The target was the FlgN protein from Planctomycetota.

Target sequence: MTATLNRVAPQGSAAELVMLLEQQRATYRRLRQLAERQRVLVVQDDMQPLLALLGERQALVDALMRVHGQLAPYRANWPATMQGLDEPTRKRVTEMLEEANEALGGILQGDTRDSATLTTRRQETSERITTLGQIARATAAYAAAPAGSAAPGRFGTDASA

Starting minibinder sequence: NEELLEAFRELLRQAEETDDPDTRRVLFQQMIFIVPQASIYGDPEDTEELAEALERFKRRYRR

Structure prediction before any mutation:
């Protein structure tokens, strides 16, 4: 463990920037691994392991937040930061930033897909419950708000189009 | 970055529409993921706006 490294380069050195970007990359890689597991669990509608995965994801988000905080001074003076790097380091930094942006986009796309799957699946279940609720309301007086679903539910059929 | 704000708002809308608390918790975590991205890619005002929206939503669905 390089326990003394944080004392070696305190003045915003290129080494610190590269180390922070490497930590960011490692964190995004782990988030992408969790995103694949999240996708599988969402498809399987397996909520217990999915809820457990949220804890692991939270820890990685906290780590990313810390790294982003440490990167903020470099980004605030970005032209000066880049000007202080030699060409090989500047290329390396640029590549790591491009990789981070791509990873962010991929994770957001995965989350958008997973959220749509979860909400669609819950909407289908709600439509089945609403249909049953409409039948129950017809047999029992309901004075509450109406059910909001528009389409009737389906039983036992995989909803994949 | 407006893509982050749009993603957050869509997740928030979905979280308000669902009545399933487990689905809502997943959507919360996805919204939480966006906050550190906004802190580095967006303005400080955007980051505060997202954090406040998240806290308001958390208080409403505290259980």
């Amino acid at each position: 463990m390089t326990a003394t490294l944080n004392r070696v380069a305190p003045q915003g050195s290129a080494a610190e920037l590269v180390m922070l970007l490497e930590q960011q990359r490692a964190t995004y890689r782990r988030l992408r691994q969790l995103a694949e597991r999240q996708r599988v669990l969402v498809v399987q509608d397996d909520m217990q392991p999915l809820l457990a995965l949220l804890g692991e994801r939270q820890a990685l988000v906290d780590a990313l937040m810390r790294v982003h905080g440490q990167l903020a001074p470099y980004r605030a003076n970005w032209p000066a930061t880049m000007q202080g790097l030699d060409e090989p380091t500047r290329k390396r930094v640029t590549e790591m930033l491009e990789e981070a942006n791509e990873a962010l986009g991929g994770i957001l796309q995965g989350d958008t897909r997973d959220s749509a799957t979860l909400t669609t699946r819950r909407q289908e279940t709600s439509e089945r419950i609403t249909t049953l609720g409409q039948i129950a309301r017809a047999t029992a007086a309901y004075a509450a708000a109406p059910a909001g679903s528009a389409a009737p539910g389906r039983f036992g059929t995989d909803a994949s189009a | 970055n407006e893509e982050l704000l749009e993603a957050f708002r869509e997740l928030l809308r979905q979280a308000e529409e669902t009545d399933d608390p487990d689905t809502r918790r997943v959507l919360f975590q996805q919204m939480i993921f966006i906050v550190p991205q906004a802190s580095i890619y967006g303005d400080p005002e955007d980051t505060e706006e997202l954090a406040e929206a998240l806290e308001r939503f958390k208080r409403r669905y505290r259980r």

All structures and effects on binding described here were computed, and none was measured.

## Design 1: position 30

With p.Gln30Val, predicted affinity fell sharply from that of the starting binder, which remained the template. Gln30, in the binder's second helix, had rested against target Asp111, whereas the mutant could not be placed reliably on the target. Valine's branching near the backbone suits helices poorly and may have contributed.

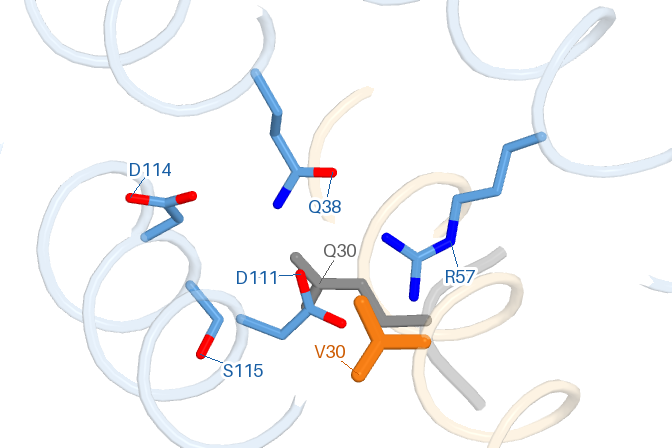
The p.Gln30Val site near target Arg57, Asp111 and Ser115, with the old side chain gray, the new one orange and target residues blue. Here and below, any dashes link polar atoms that lie close in one sampled model; only those that persist from model to model count as bonds in the text.

## Design 2: positions 18, 27 and 33

The combination of p.Thr18Asn, p.Leu27Met and p.Phe33Tyr came out far behind in the prediction and gave no dependable complex. In the template, loop residue Thr18 grazed target Arg122, and helix 2 set Leu27 against target Ser115 and Phe33 among target Leu31, Val61, Leu104 and their neighbors. A tyrosine hydroxyl might have been costly in that largely nonpolar site, but its effect was not isolated.

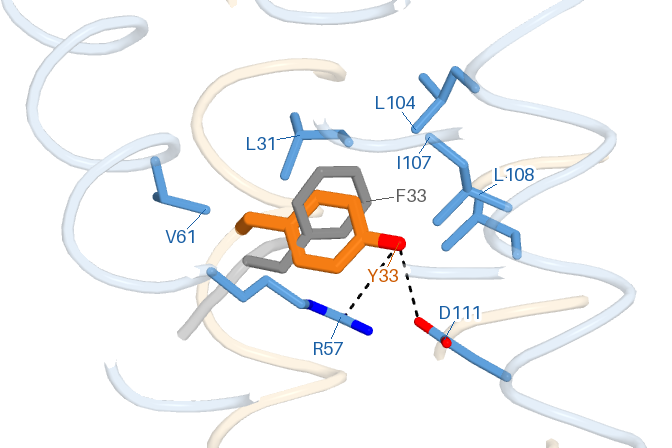
The p.Phe33Tyr site with target Leu31, Val61, Leu104, Ile107 and Leu108.

## Design 3: position 30

The p.Gln30Ala design was predicted to bind much more weakly. Alanine removed most of the side chain that had met target Asp111, and no trustworthy binding geometry emerged. Since alanine suits helices, poor helix formation seemed unlikely to explain both this result and that of valine.

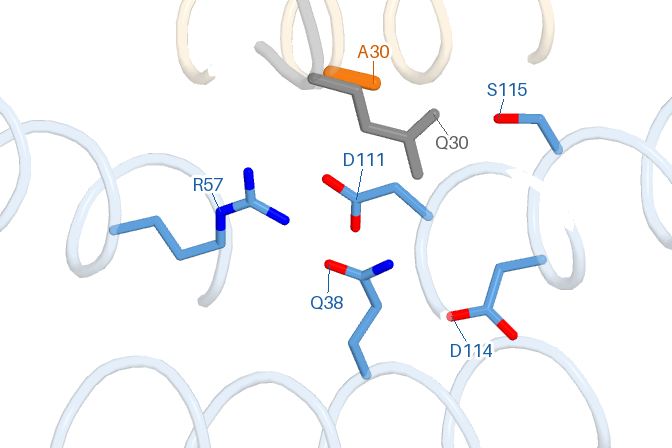
The p.Gln30Ala site with target Gln38, Arg57 and Asp111.

## Design 4: positions 20 and 26

Together, p.Asp20Thr and p.Val26Ala were computed to be strongly unfavorable. The binder's loop residue Asp20 had formed a salt bridge with target Arg122, while Val26 in helix 2 had nestled against target Leu50, Leu54 and Leu118. The mutant's placement was uncertain, and losing the charge, the nonpolar bulk or both could have been responsible.

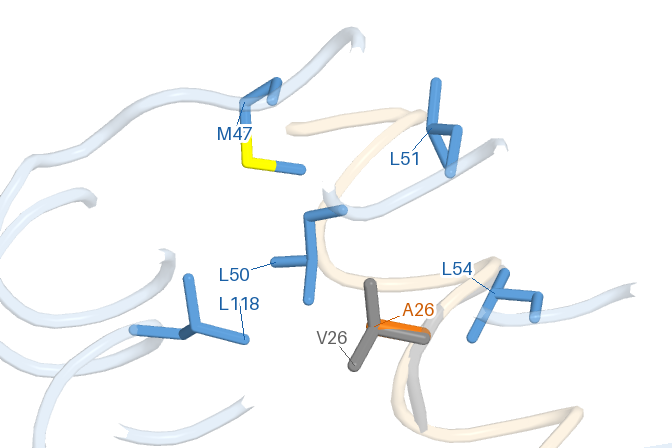
The p.Val26Ala mutation overlaid on the template's pose, near target Leu50, Leu54 and Leu118.

## Design 5: position 33

Predicted affinity rose with p.Phe33Leu, and this design became the template. The binder's phenylalanine had contacted target Tyr28, Leu31, Arg57, Val61, Leu104, Ile107 and Leu108. With leucine the binder adopted a different pose, in which the backbone of residue 33 hydrogen-bonded to target Tyr28. Local contacts alone did not explain the gain, though the smaller side chain may have let the whole helix seat more favorably.

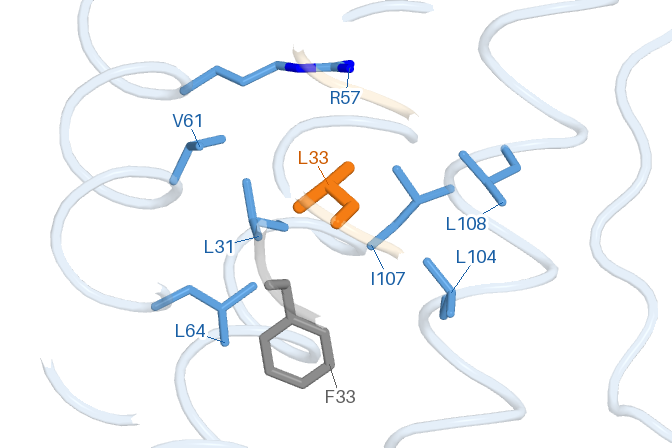
The p.Phe33Leu site with target Leu31, Val61, Leu64 and Leu104.

## Design 6: position 36

On the new template, p.Pro36Met was predicted to bind far worse. Pro36 in binder helix 2 had lain against target Leu64 and His68, and methionine reached Met65 as well. The binder shifted, gaining contacts with target Leu104 and Arg75, but its Leu33 and Gln37 both parted from target Tyr28, and its Val35 from target His68. The longer side chain apparently displaced its neighbors.

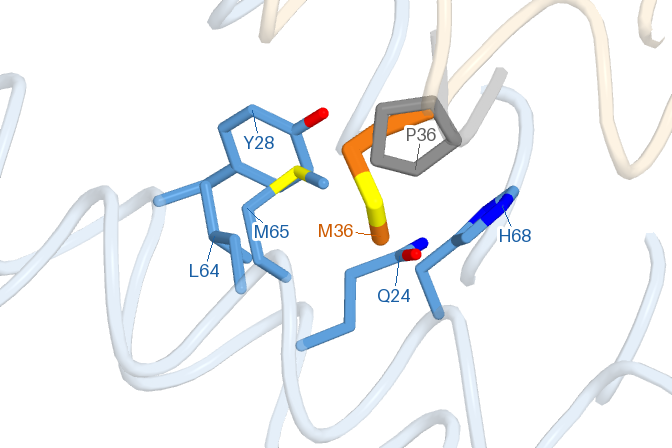
The p.Pro36Met site with target Tyr28, Leu64, Met65 and His68.

## Design 7: position 22

The mutation p.Asp22Asn left predicted affinity essentially unchanged and was not retained. In this template, Asp22 of helix 2 only brushed target Gln134. Asparagine found no lasting partner as the pose shifted, suggesting that the charge contributed little in this setting.

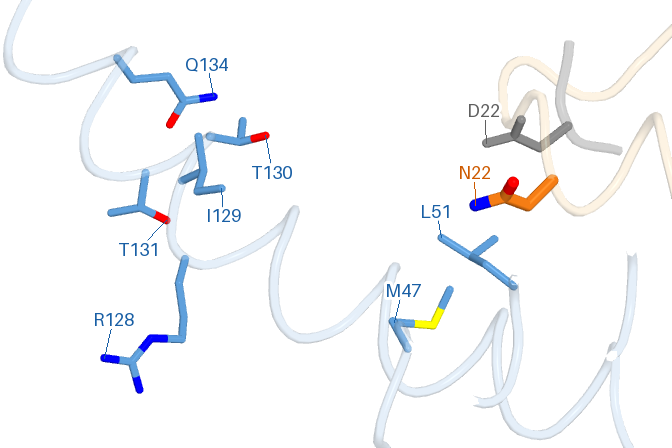
The p.Asp22Asn site with target Met47, Leu51 and Gln134.

## Design 8: positions 14 and 33

Pairing p.Gln14Ala with p.Leu33Glu made predicted affinity fall steeply, and no reliable complex was obtained. Gln14 in binder helix 1 had lacked a stable partner, whereas Leu33 had made the backbone hydrogen bond to target Tyr28. A carboxylate in largely nonpolar surroundings was the likelier cause, although the mutations were not examined separately.

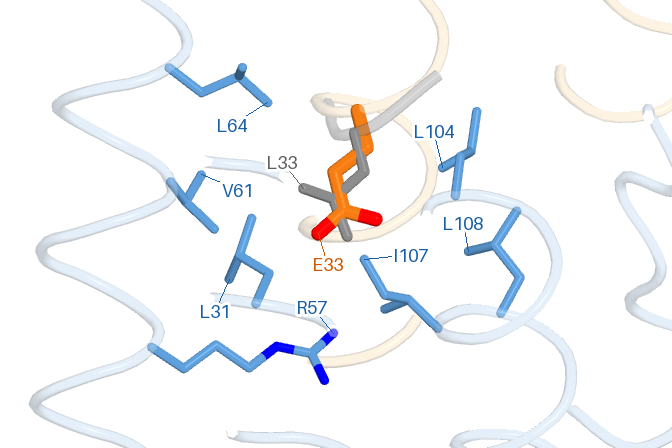
The p.Leu33Glu mutation overlaid on the template's pose, near target Leu31, Val61 and Leu104.

## Design 9: position 30

Applied to the Leu33 template, p.Gln30Ala came out far behind in the prediction. Glutamine had touched target Leu108 and Asp111, and alanine kept only the latter. The binder shifted, making new contacts with target Ser115 and Leu54 while its Gln37 left target Asn101. The longer side chain may have helped hold this particular template in place.

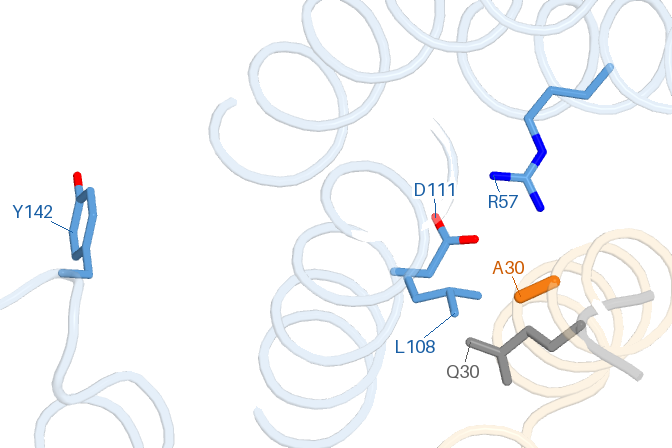
The p.Gln30Ala site with target Arg57, Leu108 and Asp111.

## Design 10: positions 3, 27 and 40

A design carrying p.Glu3Thr, p.Leu27Phe and p.Ile40Val was predicted to bind much more weakly. Binder positions 3, in helix 1, and 27 had no persistent target contact before or after. Ile40 in helix 2 had met target Arg75, Trp78 and Leu97, and in the shifted pose valine no longer reached Arg75. Reduced bulk there was a plausible cause, though indirect effects of the other mutations remained possible.

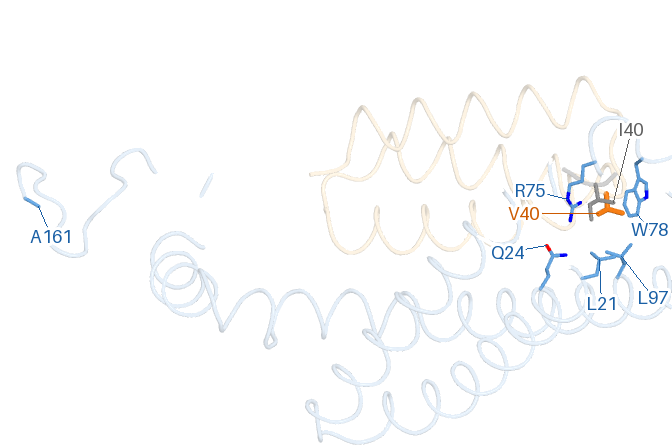
The p.Ile40Val site with target Arg75, Trp78 and Leu97.

## Design 11: positions 23, 26 and 40

The set p.Thr23Val, p.Val26Ile and p.Ile40Phe, all in helix 2, was computed to be favorable and was carried forward. Binder Val23 reached target Leu118, where threonine had lacked a regular partner. Val26 had only skimmed target Arg57 and Asp111, but isoleucine lay against Leu54 and Asp111 and made a backbone hydrogen bond to Arg57. Binder Phe40 kept target Arg75, Trp78 and Leu97 and added Leu21 and Leu71.

As the pose shifted, binder Asp20 met target Arg122 and binder Arg25 engaged target Leu54, while binder Gln37 lost its packing with target Asn101. Fuller coverage of nonpolar surface along the helix probably helped, but no single mutation could be credited.

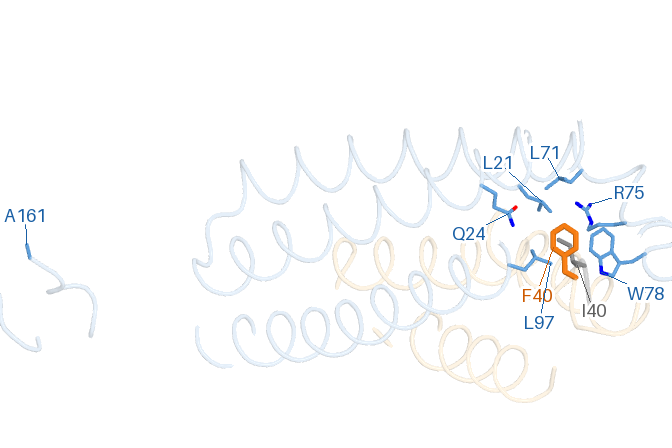
The p.Ile40Phe site with target Leu21, Leu71, Arg75, Trp78 and Leu97.

## Design 12: position 36

Predicted affinity fell with p.Pro36Ile. Isoleucine met the same target residues as proline now did: Leu64, Met65 and His68. Nearby, binder Leu33 gave up its hydrogen bond to target Tyr28 and its contacts with Leu31 and Val61 in exchange for Leu104. New interactions with target Gln58 and Arg75 apparently did not compensate.

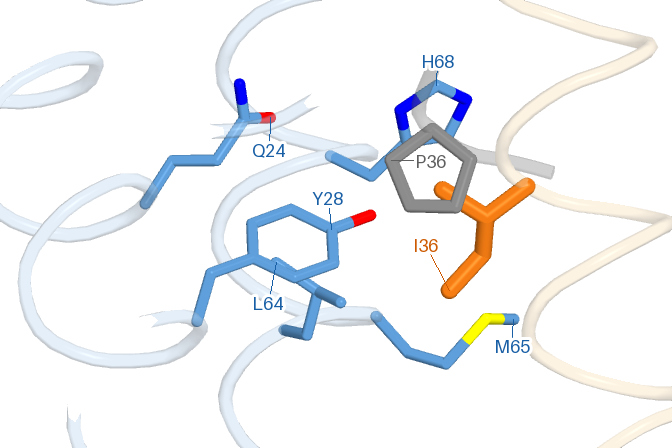
The p.Pro36Ile site with target Tyr28, Leu64, Met65 and His68.

## Design 13: position 36

On the same template, p.Pro36Met was predicted to bind worse. Methionine preserved proline's partners, yet binder Leu33 again left target Tyr28 and Leu31 for Leu104, and binder Arg25 lost its hydrogen bond to the backbone of target Leu54. Each proline replacement had cost the Tyr28 hydrogen bond, suggesting that the compact ring helped position the preceding turn. Lacking an amide hydrogen, proline may also have left a backbone carbonyl free for the target.

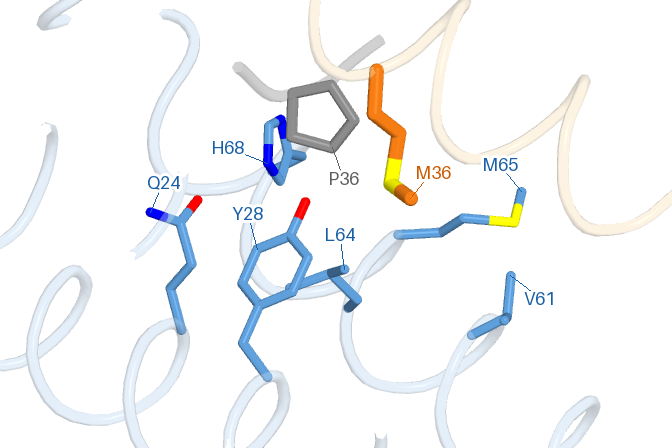
The p.Pro36Met site with target Tyr28, Val61, Leu64, Met65 and His68.

## Design 14: position 59

The charge reversal p.Arg59Glu was computed to be about neutral, and the template stood. Neither side chain engaged the target consistently from this site in binder helix 3, which probably explained the tolerance.

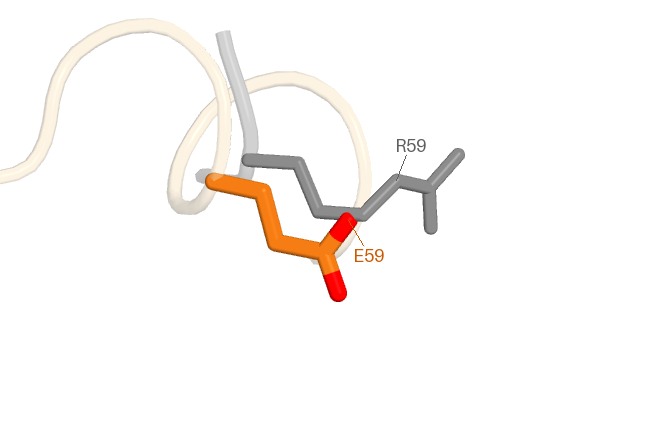
The p.Arg59Glu site, with no target residue near enough to be drawn.

## Design 15: positions 22 and 30

With p.Asp22Val and p.Gln30Ala, the design came out ahead in the prediction and became the template. Binder Asp22 had by now formed a salt bridge with target Arg122, whereas valine lightly touched target Met47, Leu50, Leu51, Leu54 and Leu118. Binder Ala30 stayed against target Asp111 but gave up glutamine's contact with target Leu108, including a hydrogen bond to its backbone. The salt bridge from binder Asp20 to target Arg122 also disappeared.

These contacts, mostly losses, did not readily explain the gain. Valine may have suited the leucine-rich patch, or the mutations of design 11 may have made Gln30 dispensable. Alanine alone had been strongly unfavorable in earlier templates, and its own contribution here was unknown.

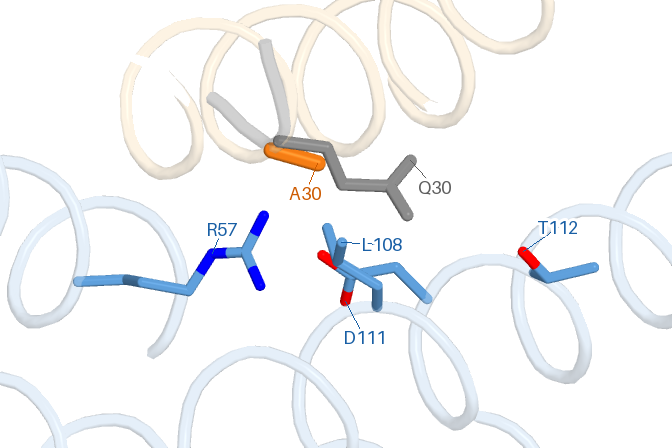
The p.Gln30Ala site with target Arg57, Leu108, Asp111 and Thr112.

## Design 16: position 35

Predicted affinity held roughly steady with p.Val35Ile, which was not kept. Both side chains made only glancing contact from helix 2 to target His68, so the added carbon seemed to have little to cover.

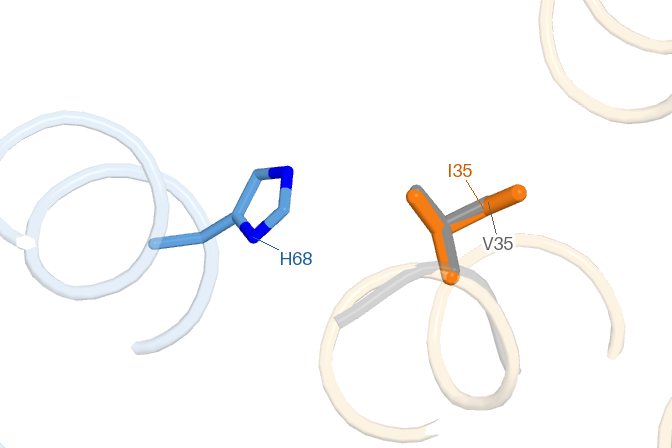
The p.Val35Ile site with target His68.

## Design 17: positions 10 and 25

The pair p.Glu10Arg and p.Arg25Glu finished about level in the prediction, leaving the template unchanged. In binder helix 1, Arg10 grazed target Thr112, where glutamate had held no steady contact. In helix 2, Arg25 had leaned on target Leu54, while glutamate merely brushed Gln58. Binder Gln37 also lost a hydrogen bond to target Asn101. These changes were presumably small or offsetting.

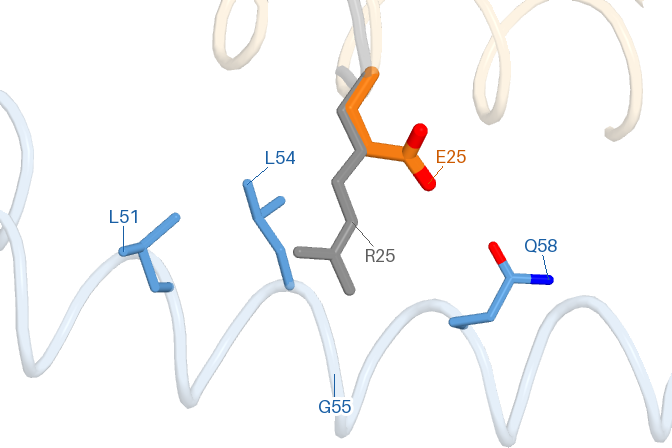
The p.Arg25Glu site with target Leu51, Leu54 and Gln58.

## Design 18: positions 19 and 29

A design with p.Asp19Asn and p.Gln29Thr was predicted to bind about as well as the template and did not replace it. Neutralizing the binder's loop residue Asp19 reduced its salt bridge with target Arg122 to a faint contact. Thr29 in helix 2 stayed against target Arg57 and Val61 but lacked glutamine's hydrogen bonds to Arg57, Gln58 and the Leu54 backbone. Such polar bonds compete with water and may have been worth little, or a new contact between binder Leu27 and target Ser115 may have compensated.

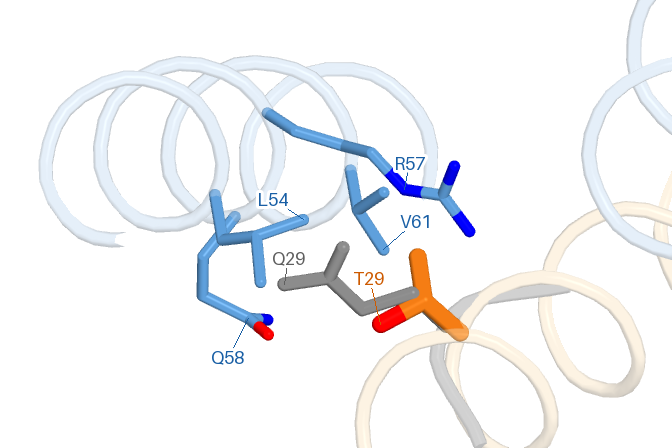
The p.Gln29Thr site with target Leu54, Arg57, Gln58 and Val61.

## Design 19: positions 4, 26 and 30

Combining p.Leu4Ile, p.Ile26Lys and p.Ala30Leu was computed to be strongly unfavorable. In binder helix 1, residue 4 kept a slight contact with target Asn101 and lost one with Leu104, while binder Leu30 met target Asp111 as alanine had. Binder Lys26 retained target Leu54 and Arg57, adding a salt bridge to Asp111 and a hydrogen bond to Ser115. Binder Val22 settled against target Leu51, and binder Val23 left target Ser115. Stripping water from lysine or crowding at position 30 might have outweighed the new bonds, but the contacts did not settle the cause.

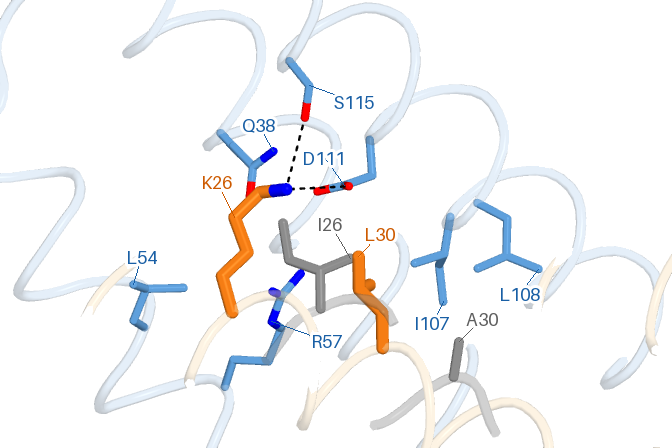
The p.Ile26Lys and p.Ala30Leu sites with target Leu54, Arg57, Asp111 and Ser115.

## What the predictions favored

Design 15 was the best overall and was predicted to bind far more tightly than the starting binder. It carried p.Asp22Val, p.Thr23Val, p.Val26Ile, p.Gln30Ala, p.Phe33Leu and p.Ile40Phe.

Final sequence: NEELLEAFRELLRQAEETDDPVVRRILFQAMILIVPQASFYGDPEDTEELAEALERFKRRYRR

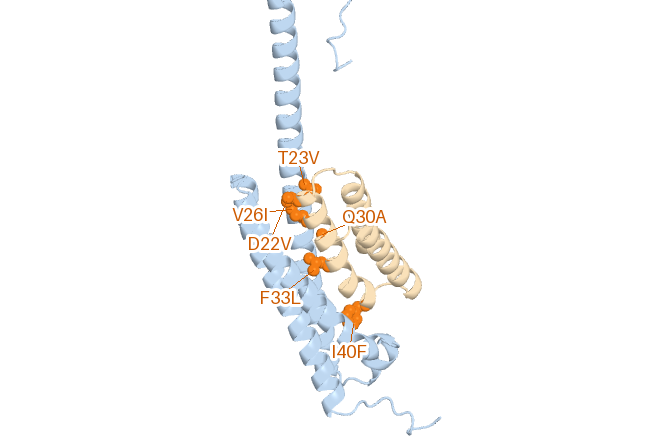
The final complex, with the target pale blue, the binder pale orange and side chains that differ from the start as orange spheres.

The predictions favored an interface carried by binder helix 2, with nonpolar side chains sized to their sites. The clearest preferences were leucine over phenylalanine at 33, beside target Tyr28, Leu31 and Val61, and proline at 36, against target Leu64, Met65 and His68. Supported only in combination were phenylalanine at 40, near target Leu21, Trp78 and Leu97, and branched nonpolar residues at 22, 23 and 26, around target Leu54 and Leu118.

Binder Gln37 and Ser39 supplied hydrogen bonds in the final model but were never varied, while the polar bonds of binder Asp19 and Gln29 appeared replaceable. Position 30 depended on context, with glutamine preferred early and alanine accepted later alongside Val22. The predictions argued against larger side chains at 36 and, less certainly because other mutations accompanied them, against tyrosine or glutamate at 33, alanine or lysine at 26, leucine at 30 and valine at 40.